Tuning a helical minibinder against a RanBD1 domain-containing protein

The surface this binder covers is a largely hydrophobic stretch of beta strands and neighbouring loops on a RanBD1 domain-containing protein from Agaricomycetes. The 92-residue minibinder lays its fourth helix across the strands, with helices 2 and 3 touching the edges. All structures and binding effects here are computed predictions, not measurements, and may be mistaken.

Target sequence: MRVKKRQINPAYKVDTTTVVLTGEEDEETIHQVLGKLYVLLLPQNKWTERGTGQLRLNVRRFGGGGARLLMRKEAVLTVILDVTLFPGMKCFLAQDPRYIRFNAIEEGVTIHYSLRW

Starting binder: QKKKKKKKKKKKKKKKKSETEELLEFLMEFLREFLKNGNEPKSFKELFKEFMKKYKKKYPKMGPGELSGMFLLLLVIYFVHYRRRRARRAKQ

Co-folded model of the target and the binder:
Amino acid sequence: MRVKKRQINPAYKVDTTTVVLTGEEDEETIHQVLGKLYVLLLPQNKWTERGTGQLRLNVRRFGGGGARLLMRKEAVLTVILDVTLFPGMKCFLAQDPRYIRFNAIEEGVTIHYSLRW
Amino acid sequence: QKKKKKKKKKKKKKKKKSETEELLEFLMEFLREFLKNGNEPKSFKELFKEFMKKYKKKYPKMGPGELSGMFLLLLVIYFVHYRRRRARRAKQ
């Protein structure tokens, strides 16, 4: 009889690979702010709302402390912002201090973002 | 309408520091003082505590959302500026 095999605890065998990977597993969120994200659409030069959610400043746990701004839309958690911080990045307050503006460079193109809290 | 636009342009041209310029200068000064002598924060929680103390002392009427947003801006400045200093140190 193979009775000794009854010691298997199936709950222990929950496969961690079925956990949804967010891409933040090797990062620490050091600060987050609830806000509404806007992006400047060209050529119309029009600020367009992209979504509301928590904007996180994430720092890599290993590998020299690289940092990025990551934001997911509330409820659905779709990524609406993913910007690595880089030397020379512009980040400043708008005339209305409830807005922070910052830029990213993607494929040689500057993209302007605004966050309202 | 047109007078407002004209006054706005002239105000921007001849005016002293705006509220947002003053806030940015405060953030830059805070970081400069906190990071004096090449120091790095021991933890970001410590950085936040010190920032909150000085920020509330200077701007007591600002609410917690504004504090949180200002700290986000502070951190972005820190990482953008500090990365350049770290790269220079690694070369030495």

Each candidate is built on the reference, meaning the best design so far, and compared with it. Changes are always in the binder, and they carry forward only when a candidate becomes the reference.

1. Lys8→Phe + Leu72→Phe. Lys8 in helix 1 has no lasting target contact, while Leu72 in helix 4 rests on target His31, Val33 and Leu55. The candidate ranks far worse, and no reliable bound arrangement emerges. A rigid ring may be too bulky for the leucine's space, although the two changes are not separated.

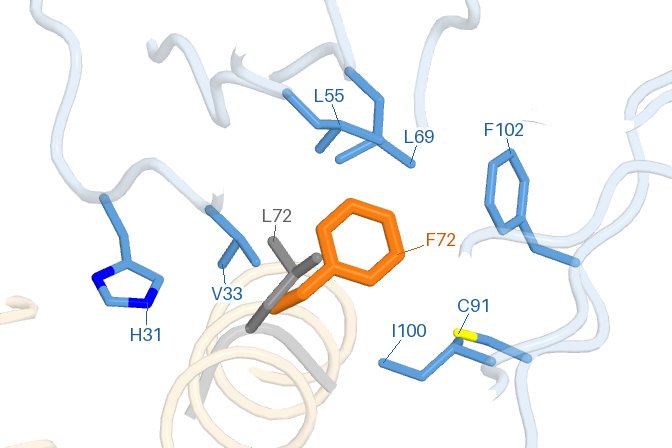
Leu72→Phe overlaid on the earlier pose, with the old side chain gray, the new one orange and target residues, including His31, Val33 and Leu55, blue. These views use one predicted model apiece and draw its polar contacts as dashes; some don't hold up in repeat predictions, and the text doesn't count them.

2. Phe79→Met + Arg84→Ala. In helix 4, Phe79 covers target Ile30, Leu57, Val59, Ala67 and Leu85, and Arg84 grazes target Pro87 and Gly88. By the score, this pair is far inferior. Met79 keeps only Leu85 and Ala84 skims Pro87, so uncovering the hydrophobic strand surface around Leu57 is a plausible cause.

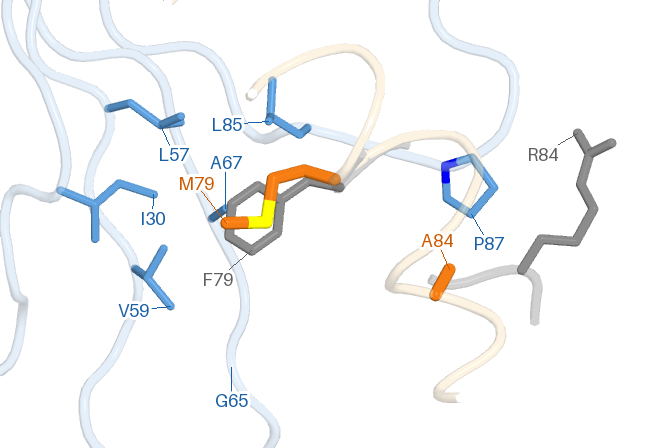
Phe79→Met + Arg84→Ala, with target Ile30, Leu57, Leu85 and Pro87.

3. Thr20→Ser + Gly69→Phe. Thr20 in helix 2 lies against target Leu93, Gln95 and Pro97. Binder Gly69 in helix 4 just reaches target Val33, Ile100 and Trp117. The result ranks far worse. The complex cannot be modelled with confidence, leaving no contacts to show which change is responsible.

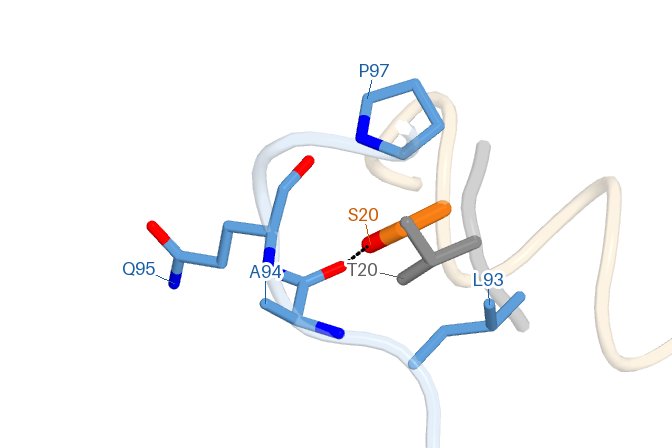
Thr20→Ser beside target Leu93, Ala94, Gln95 and Pro97.

4. Phe71→Asn + Arg86→His. Both sit in helix 4, where Phe71 leans on target His31 and Arg86 hydrogen-bonds to the backbone of target Gly64. This candidate ranks worse. The binder sits differently, and neither new residue holds a contact. Shorter side chains probably fail to reach the old partners.

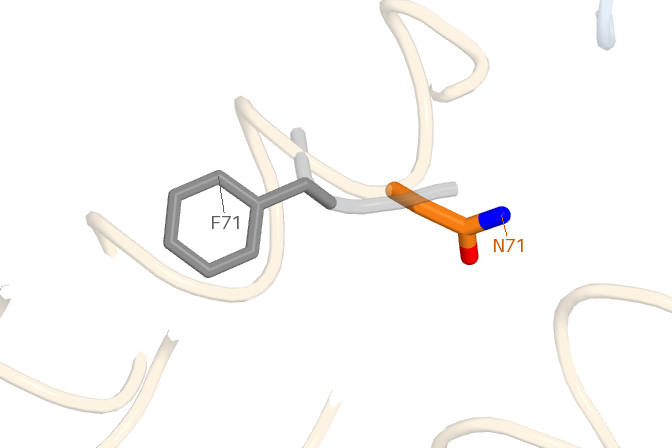
Phe71→Asn with the old binder overlaid on the new pose and no target residue near enough to draw.

5. Val76→Ala + Arg86→Tyr. Val76 in helix 4 meets target Leu69 and Cys91, and Arg86 bonds to target Gly64. The score puts this one far below the reference. Ala76 touches target Leu85 instead, and Tyr86 finds no steady partner. Binder Leu72 trades target Val33 for Leu57, while Thr20 loses target Gln95 and Pro97. Alanine may underfill its site and let the helix shift.

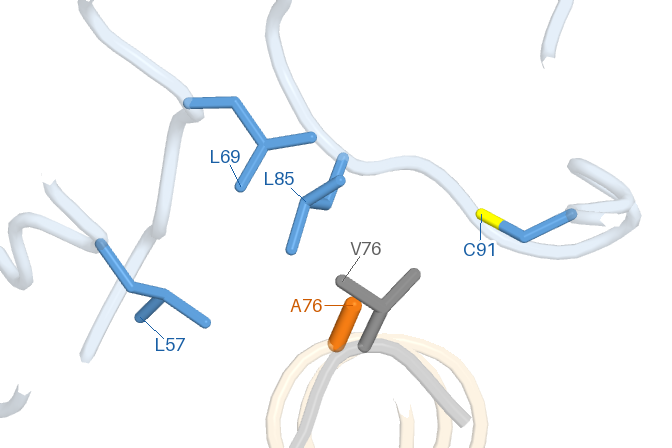
Val76→Ala among target Leu57, Leu69, Leu85 and Cys91.

6. Phe44→Tyr + Arg83→Leu. Phe44 in helix 3 contacts target Ile30, and Arg83 in helix 4 brushes target Gly66 and Pro87. The pair ranks better and becomes the reference. Tyr44 keeps Ile30, while Leu83 settles against target Leu85, Phe86 and Pro87. Binder Thr20 exchanges its packing against target Gln95 and Pro97 for a bond to the Gln95 backbone. Leucine likely suits that nonpolar loop better than a charge does, though its share is not isolated.

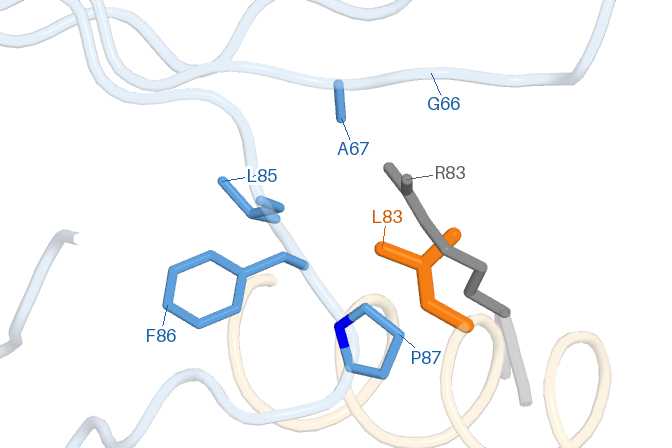
Arg83→Leu beside target Leu85, Phe86 and Pro87.

7. Thr20→Ser + Val76→Ile. Thr20 now touches target Leu93 and bonds to the backbone of Ala94 and Gln95, while Val76 touches target Cys91. This candidate is superior by the score, and both changes carry forward. Ser20 preserves the threonine's contacts, Ile76 adds target Leu69, and binder Arg84 gains a bond to the backbone of target Pro87. The extra carbon at 76 plausibly fills space. Serine, also present in candidate 3, is evidently acceptable here.

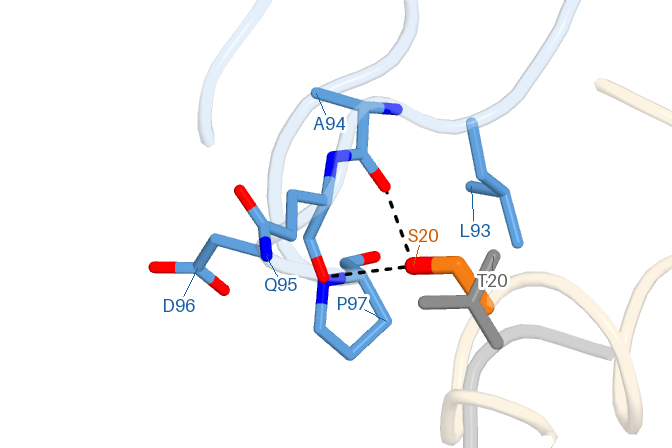
Thr20→Ser along the target stretch from Leu93 to Pro97.

8. Tyr44→Val + Glu66→Val. Tyr44 sits on target Ile30, and Glu66 in helix 4 lightly touches target Trp117. The design ranks worse. Both valines retain those contacts, but binder Met70 loses Trp117. An aromatic ring at 44 may support the interface better, though the contacts explain little.

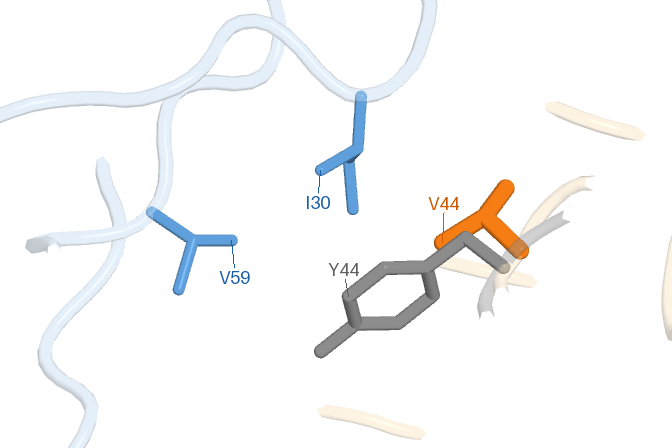
Tyr44→Val near target Ile30 and Val59.

9. Met70→Gly + Phe79→Ile. Met70 in helix 4 spans target Leu93 and Trp117, and Phe79 covers the patch around target Leu57. The outcome is inferior by the score. Gly70 hardly reaches Trp117, and Ile79 keeps target Leu57, Ala67 and Leu85 but drops Ile30 and Val59. Binder Ser20 and Leu72 pick up target Gln95 and Leu57, respectively. Glycine removes packing and tends to destabilize helices, making it a reasonable suspect.

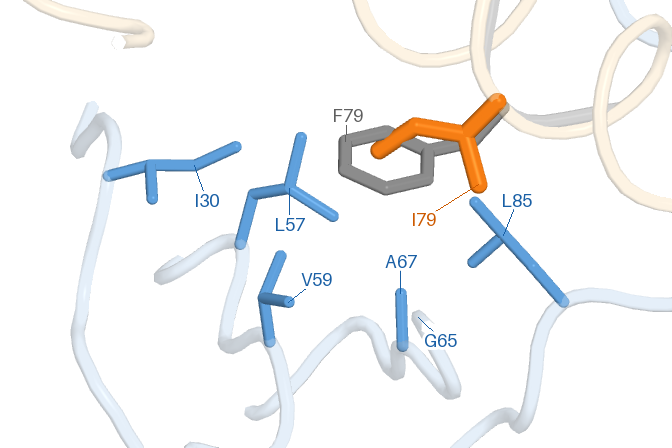
Phe79→Ile with target Ile30, Leu57, Val59, Ala67 and Leu85.

10. Glu19→Met + Leu24→Thr + Glu66→Arg + Arg86→Ala. In helix 2, Glu19 rests on target Pro97 and Leu24 grazes target Leu93. Glu66 skims target Trp117, and Arg86 bonds to target Gly64. The ranking is essentially unchanged, so the reference stays. Met19 and Thr24 mirror their predecessors, Arg66 lies against Pro97 and bonds to its backbone, and Ala86 loses contact. Gains and losses may cancel, or these edge positions may matter little.

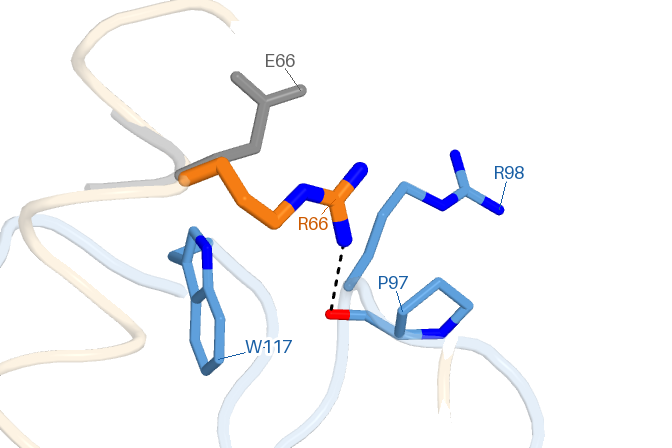
Glu66→Arg with target Pro97, Arg98 and Trp117.

11. Glu19→Phe + Phe79→Leu. Glu19 contacts target Pro97, and Phe79 occupies the patch between target Ile30 and Leu85. This one roughly ties with the reference and is not kept. Phe19 stays on Pro97, Leu79 holds target Leu57 and Leu85, and binder Leu72 also reaches Leu57. Position 79 apparently can do without a ring if Leu57 remains covered.

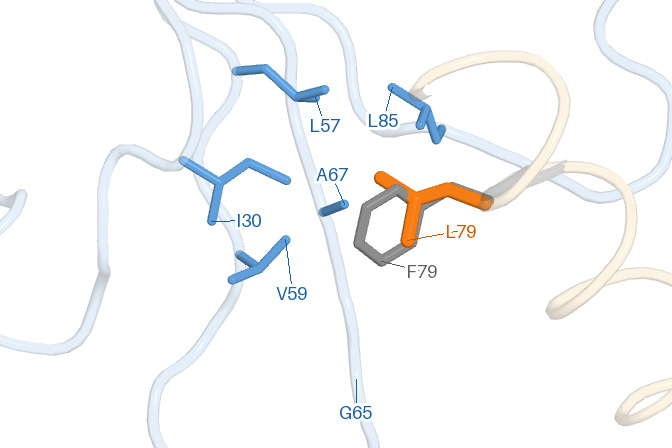
Phe79→Leu with target Ile30, Leu57, Val59 and Leu85.

12. Tyr44→Glu + Gly65→Pro + Ser68→Thr + Met70→Gln. Tyr44 touches target Ile30, and binder Gly65 brushes target Trp117. Ser68 hydrogen-bonds to target His31 through both backbone and side chain, and Met70 lies on target Leu93 and Trp117. The candidate ranks far worse, with no dependable placement on the target. Polar groups at 44 and 70 probably suit their nonpolar partners poorly, and proline or threonine could also disturb helix 4.

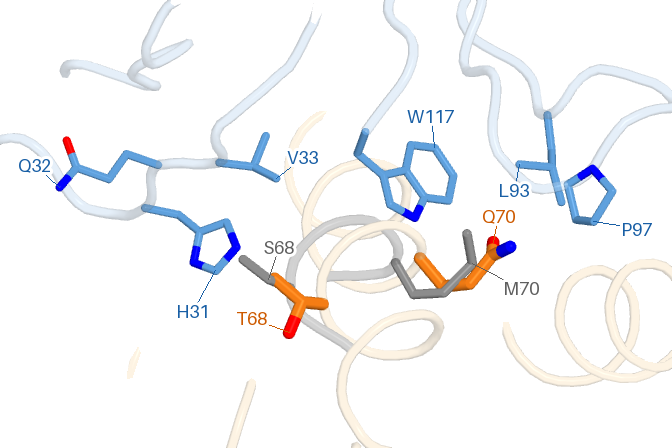
Ser68→Thr + Met70→Gln with target His31, Val33, Leu93 and Trp117.

13. Tyr44→Asp + Phe71→Glu + Ile76→Ala + Arg84→Asp. On the target, Tyr44 meets Ile30, Phe71 meets His31, Ile76 meets Leu69 and Cys91, and Arg84 bonds to Pro87. By the score, the result is far inferior. No convincing complex is predicted. Shrinking a central side chain while adding carboxylates, which are costly to bury, likely undermines the hydrophobic face.

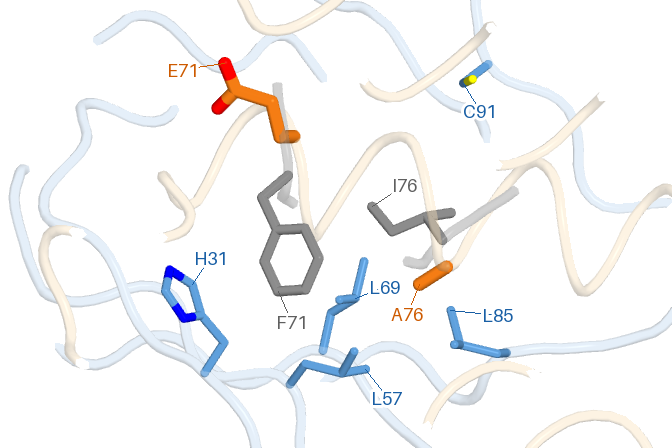
Ile76→Ala + Phe71→Glu with target His31, Leu69 and Cys91.

14. Tyr82→Leu + Leu83→Met. Tyr82 in helix 4 only skirts target Gly64 and Gly65, whereas Leu83 nestles against target Leu85, Phe86 and Pro87. The two designs rank about level, and the reference stands. Leu82 has no steady contact, and Met83 keeps the leucine's partners, suggesting that this loop accepts either nonpolar side chain.

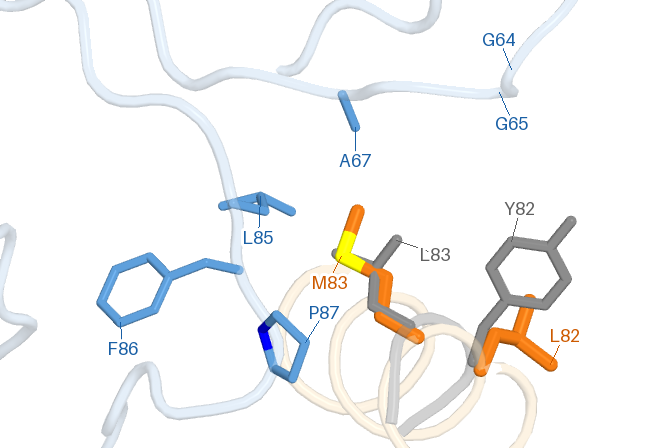
Leu83→Met + Tyr82→Leu with target Gly64, Gly65, Leu85, Phe86 and Pro87.

15. Leu75→Lys + Arg84→Glu. Leu75 in helix 4 lies against target Ile30, His31 and Leu57, and Arg84 touches and bonds to target Pro87. This pair ranks worse. Lys75 bonds to His31 and the Ile30 backbone but leaves Leu57, while Glu84 stays on Pro87 and bonds to the backbone of target Gly88. Binder Met70 loses target Leu93 and Trp117, and Leu72 loses target Val33. The new hydrogen bonds seem not to repay the lost packing.

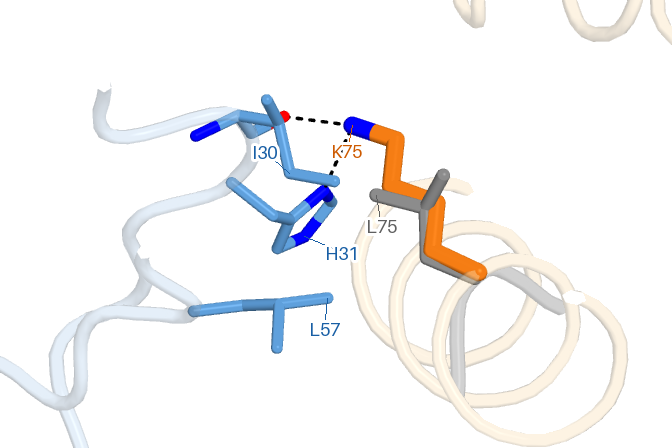
Leu75→Lys against target Ile30, His31 and Leu57.

16. Leu24→Met + Gly69→Phe + Ile77→Met + Phe79→Ile. Leu24 grazes target Leu93, and Gly69 just reaches target Val33, Ile100 and Trp117. Ile77 has no steady partner, and Phe79 covers the patch around target Leu57. The candidate ranks better and takes over as the reference. Phe69 spreads over target Arg98, Tyr99, Ile100, Leu115, Arg116 and Trp117, while binder Met70 gives up Trp117. Met24 engages target Phe92 and Leu93, Ile79 holds target Leu57, Ala67 and Leu85, and Met77 stays out of contact. The added packing at 69 and 24 probably helps, though no change is isolated. Phe69 and Ser20 fare poorly together in candidate 3, so their effect appears to depend on the surrounding sequence.

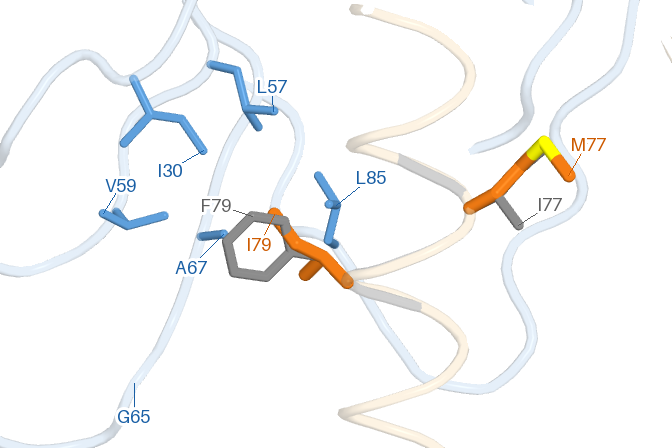
Phe79→Ile + Ile77→Met with target Leu57, Ala67 and Leu85.

17. Lys16→Leu + Phe71→Tyr. Lys16 is in a binder loop without lasting target contact, and Phe71 leans on target His31. The score hardly moves, and neither change is kept. Leu16 remains unengaged and Tyr71 still meets His31, so the ring probably does the work with or without a hydroxyl.

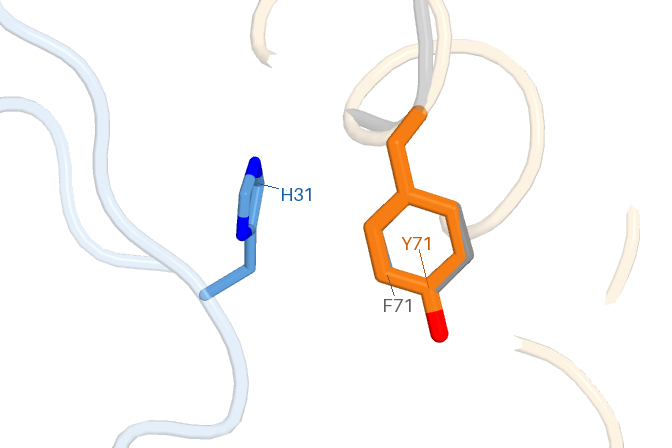
Phe71→Tyr beside target His31.

18. Glu19→Gln + Leu73→Phe + Leu75→Lys + Leu83→Thr. Glu19 touches target Pro97, and Leu73 in helix 4 contacts target Cys91, Phe92, Leu93 and Ile100. Leu75 covers target Ile30, His31 and Leu57, and Leu83 covers target Leu85 through Pro87. This set is far inferior by the score. Phe73 keeps its partners and Lys75 bonds to Ile30 and His31 while touching Leu57, but Gln19 and Thr83 disengage. Binder Arg84 loses its Pro87 bond, and Leu72 again loses target Val33. A partly buried charge and a released loop likely add up.

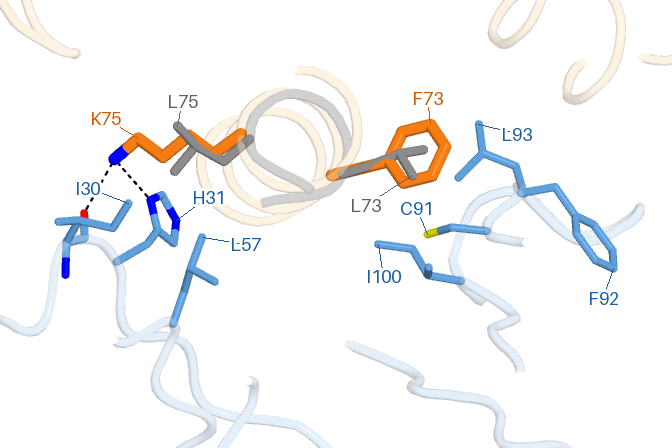
Leu73→Phe + Leu75→Lys with target Ile30, His31, Leu57, Cys91, Leu93 and Ile100.

19. Gln1→Met + Leu83→Met. Gln1 at the binder's tip has no steady contact, and Leu83 rests on target Leu85, Phe86 and Pro87. The candidate ranks about the same, leaving the reference in place. Met1 stays free and Met83 preserves the loop contacts, again suggesting that methionine can stand in for leucine here.

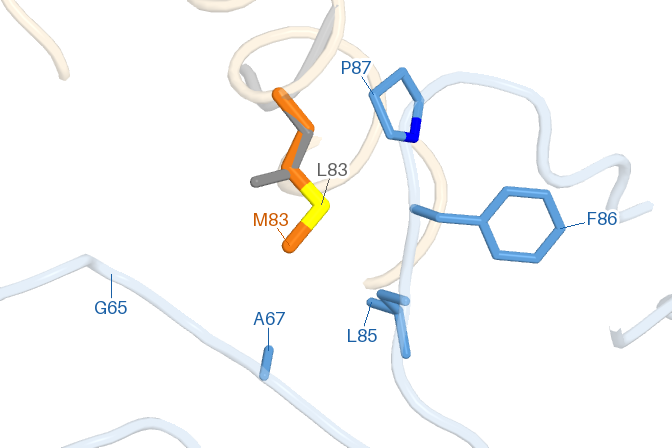
Leu83→Met with target Ala67, Leu85, Phe86 and Pro87.

The best design overall is candidate 16: QKKKKKKKKKKKKKKKKSESEELMEFLMEFLREFLKNGNEPKSYKELFKEFMKKYKKKYPKMGPGELSFMFLLLLIMYIVHYLRRRARRAKQ

It carries Thr20→Ser + Leu24→Met + Phe44→Tyr + Gly69→Phe + Val76→Ile + Ile77→Met + Phe79→Ile + Arg83→Leu. It ranks far better than the start, and its interface is predicted with confidence.

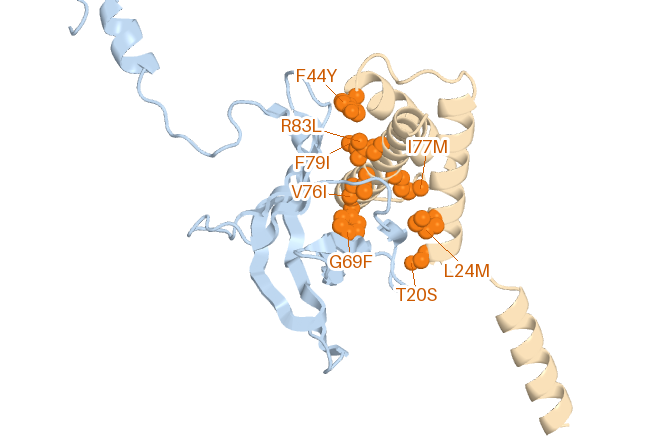
The final complex, with the target pale blue, the binder pale orange and side chains that differ from the start as orange spheres.

For this target, the predictions favor a continuous nonpolar face on binder helix 4. That means leucine at 72, 73 and 75, isoleucine at 76, and Phe, Leu or Ile at 79 to cover target Leu57 and Leu85. Leucine or methionine at 83 suits the target loop from Leu85 to Pro87. In a compatible background, Phe69 extends the face toward target Tyr99 and Trp117.

Around that core, the favored designs keep aromatic rings at binder 44 and 71, Ser68 bonded to target His31, methionines at 24 and 70 against target Leu93, and a small hydroxyl side chain at 20. Binder position 19 appears tolerant.

The predictions discourage lysine at 75, acids at 44 or 71, alanine at 76, methionine at 79, glycine or glutamine at 70, and phenylalanine at 72. Each of these appears only alongside other changes, so the broad preference for well-fitted hydrophobic packing is firmer than the verdict on any single residue.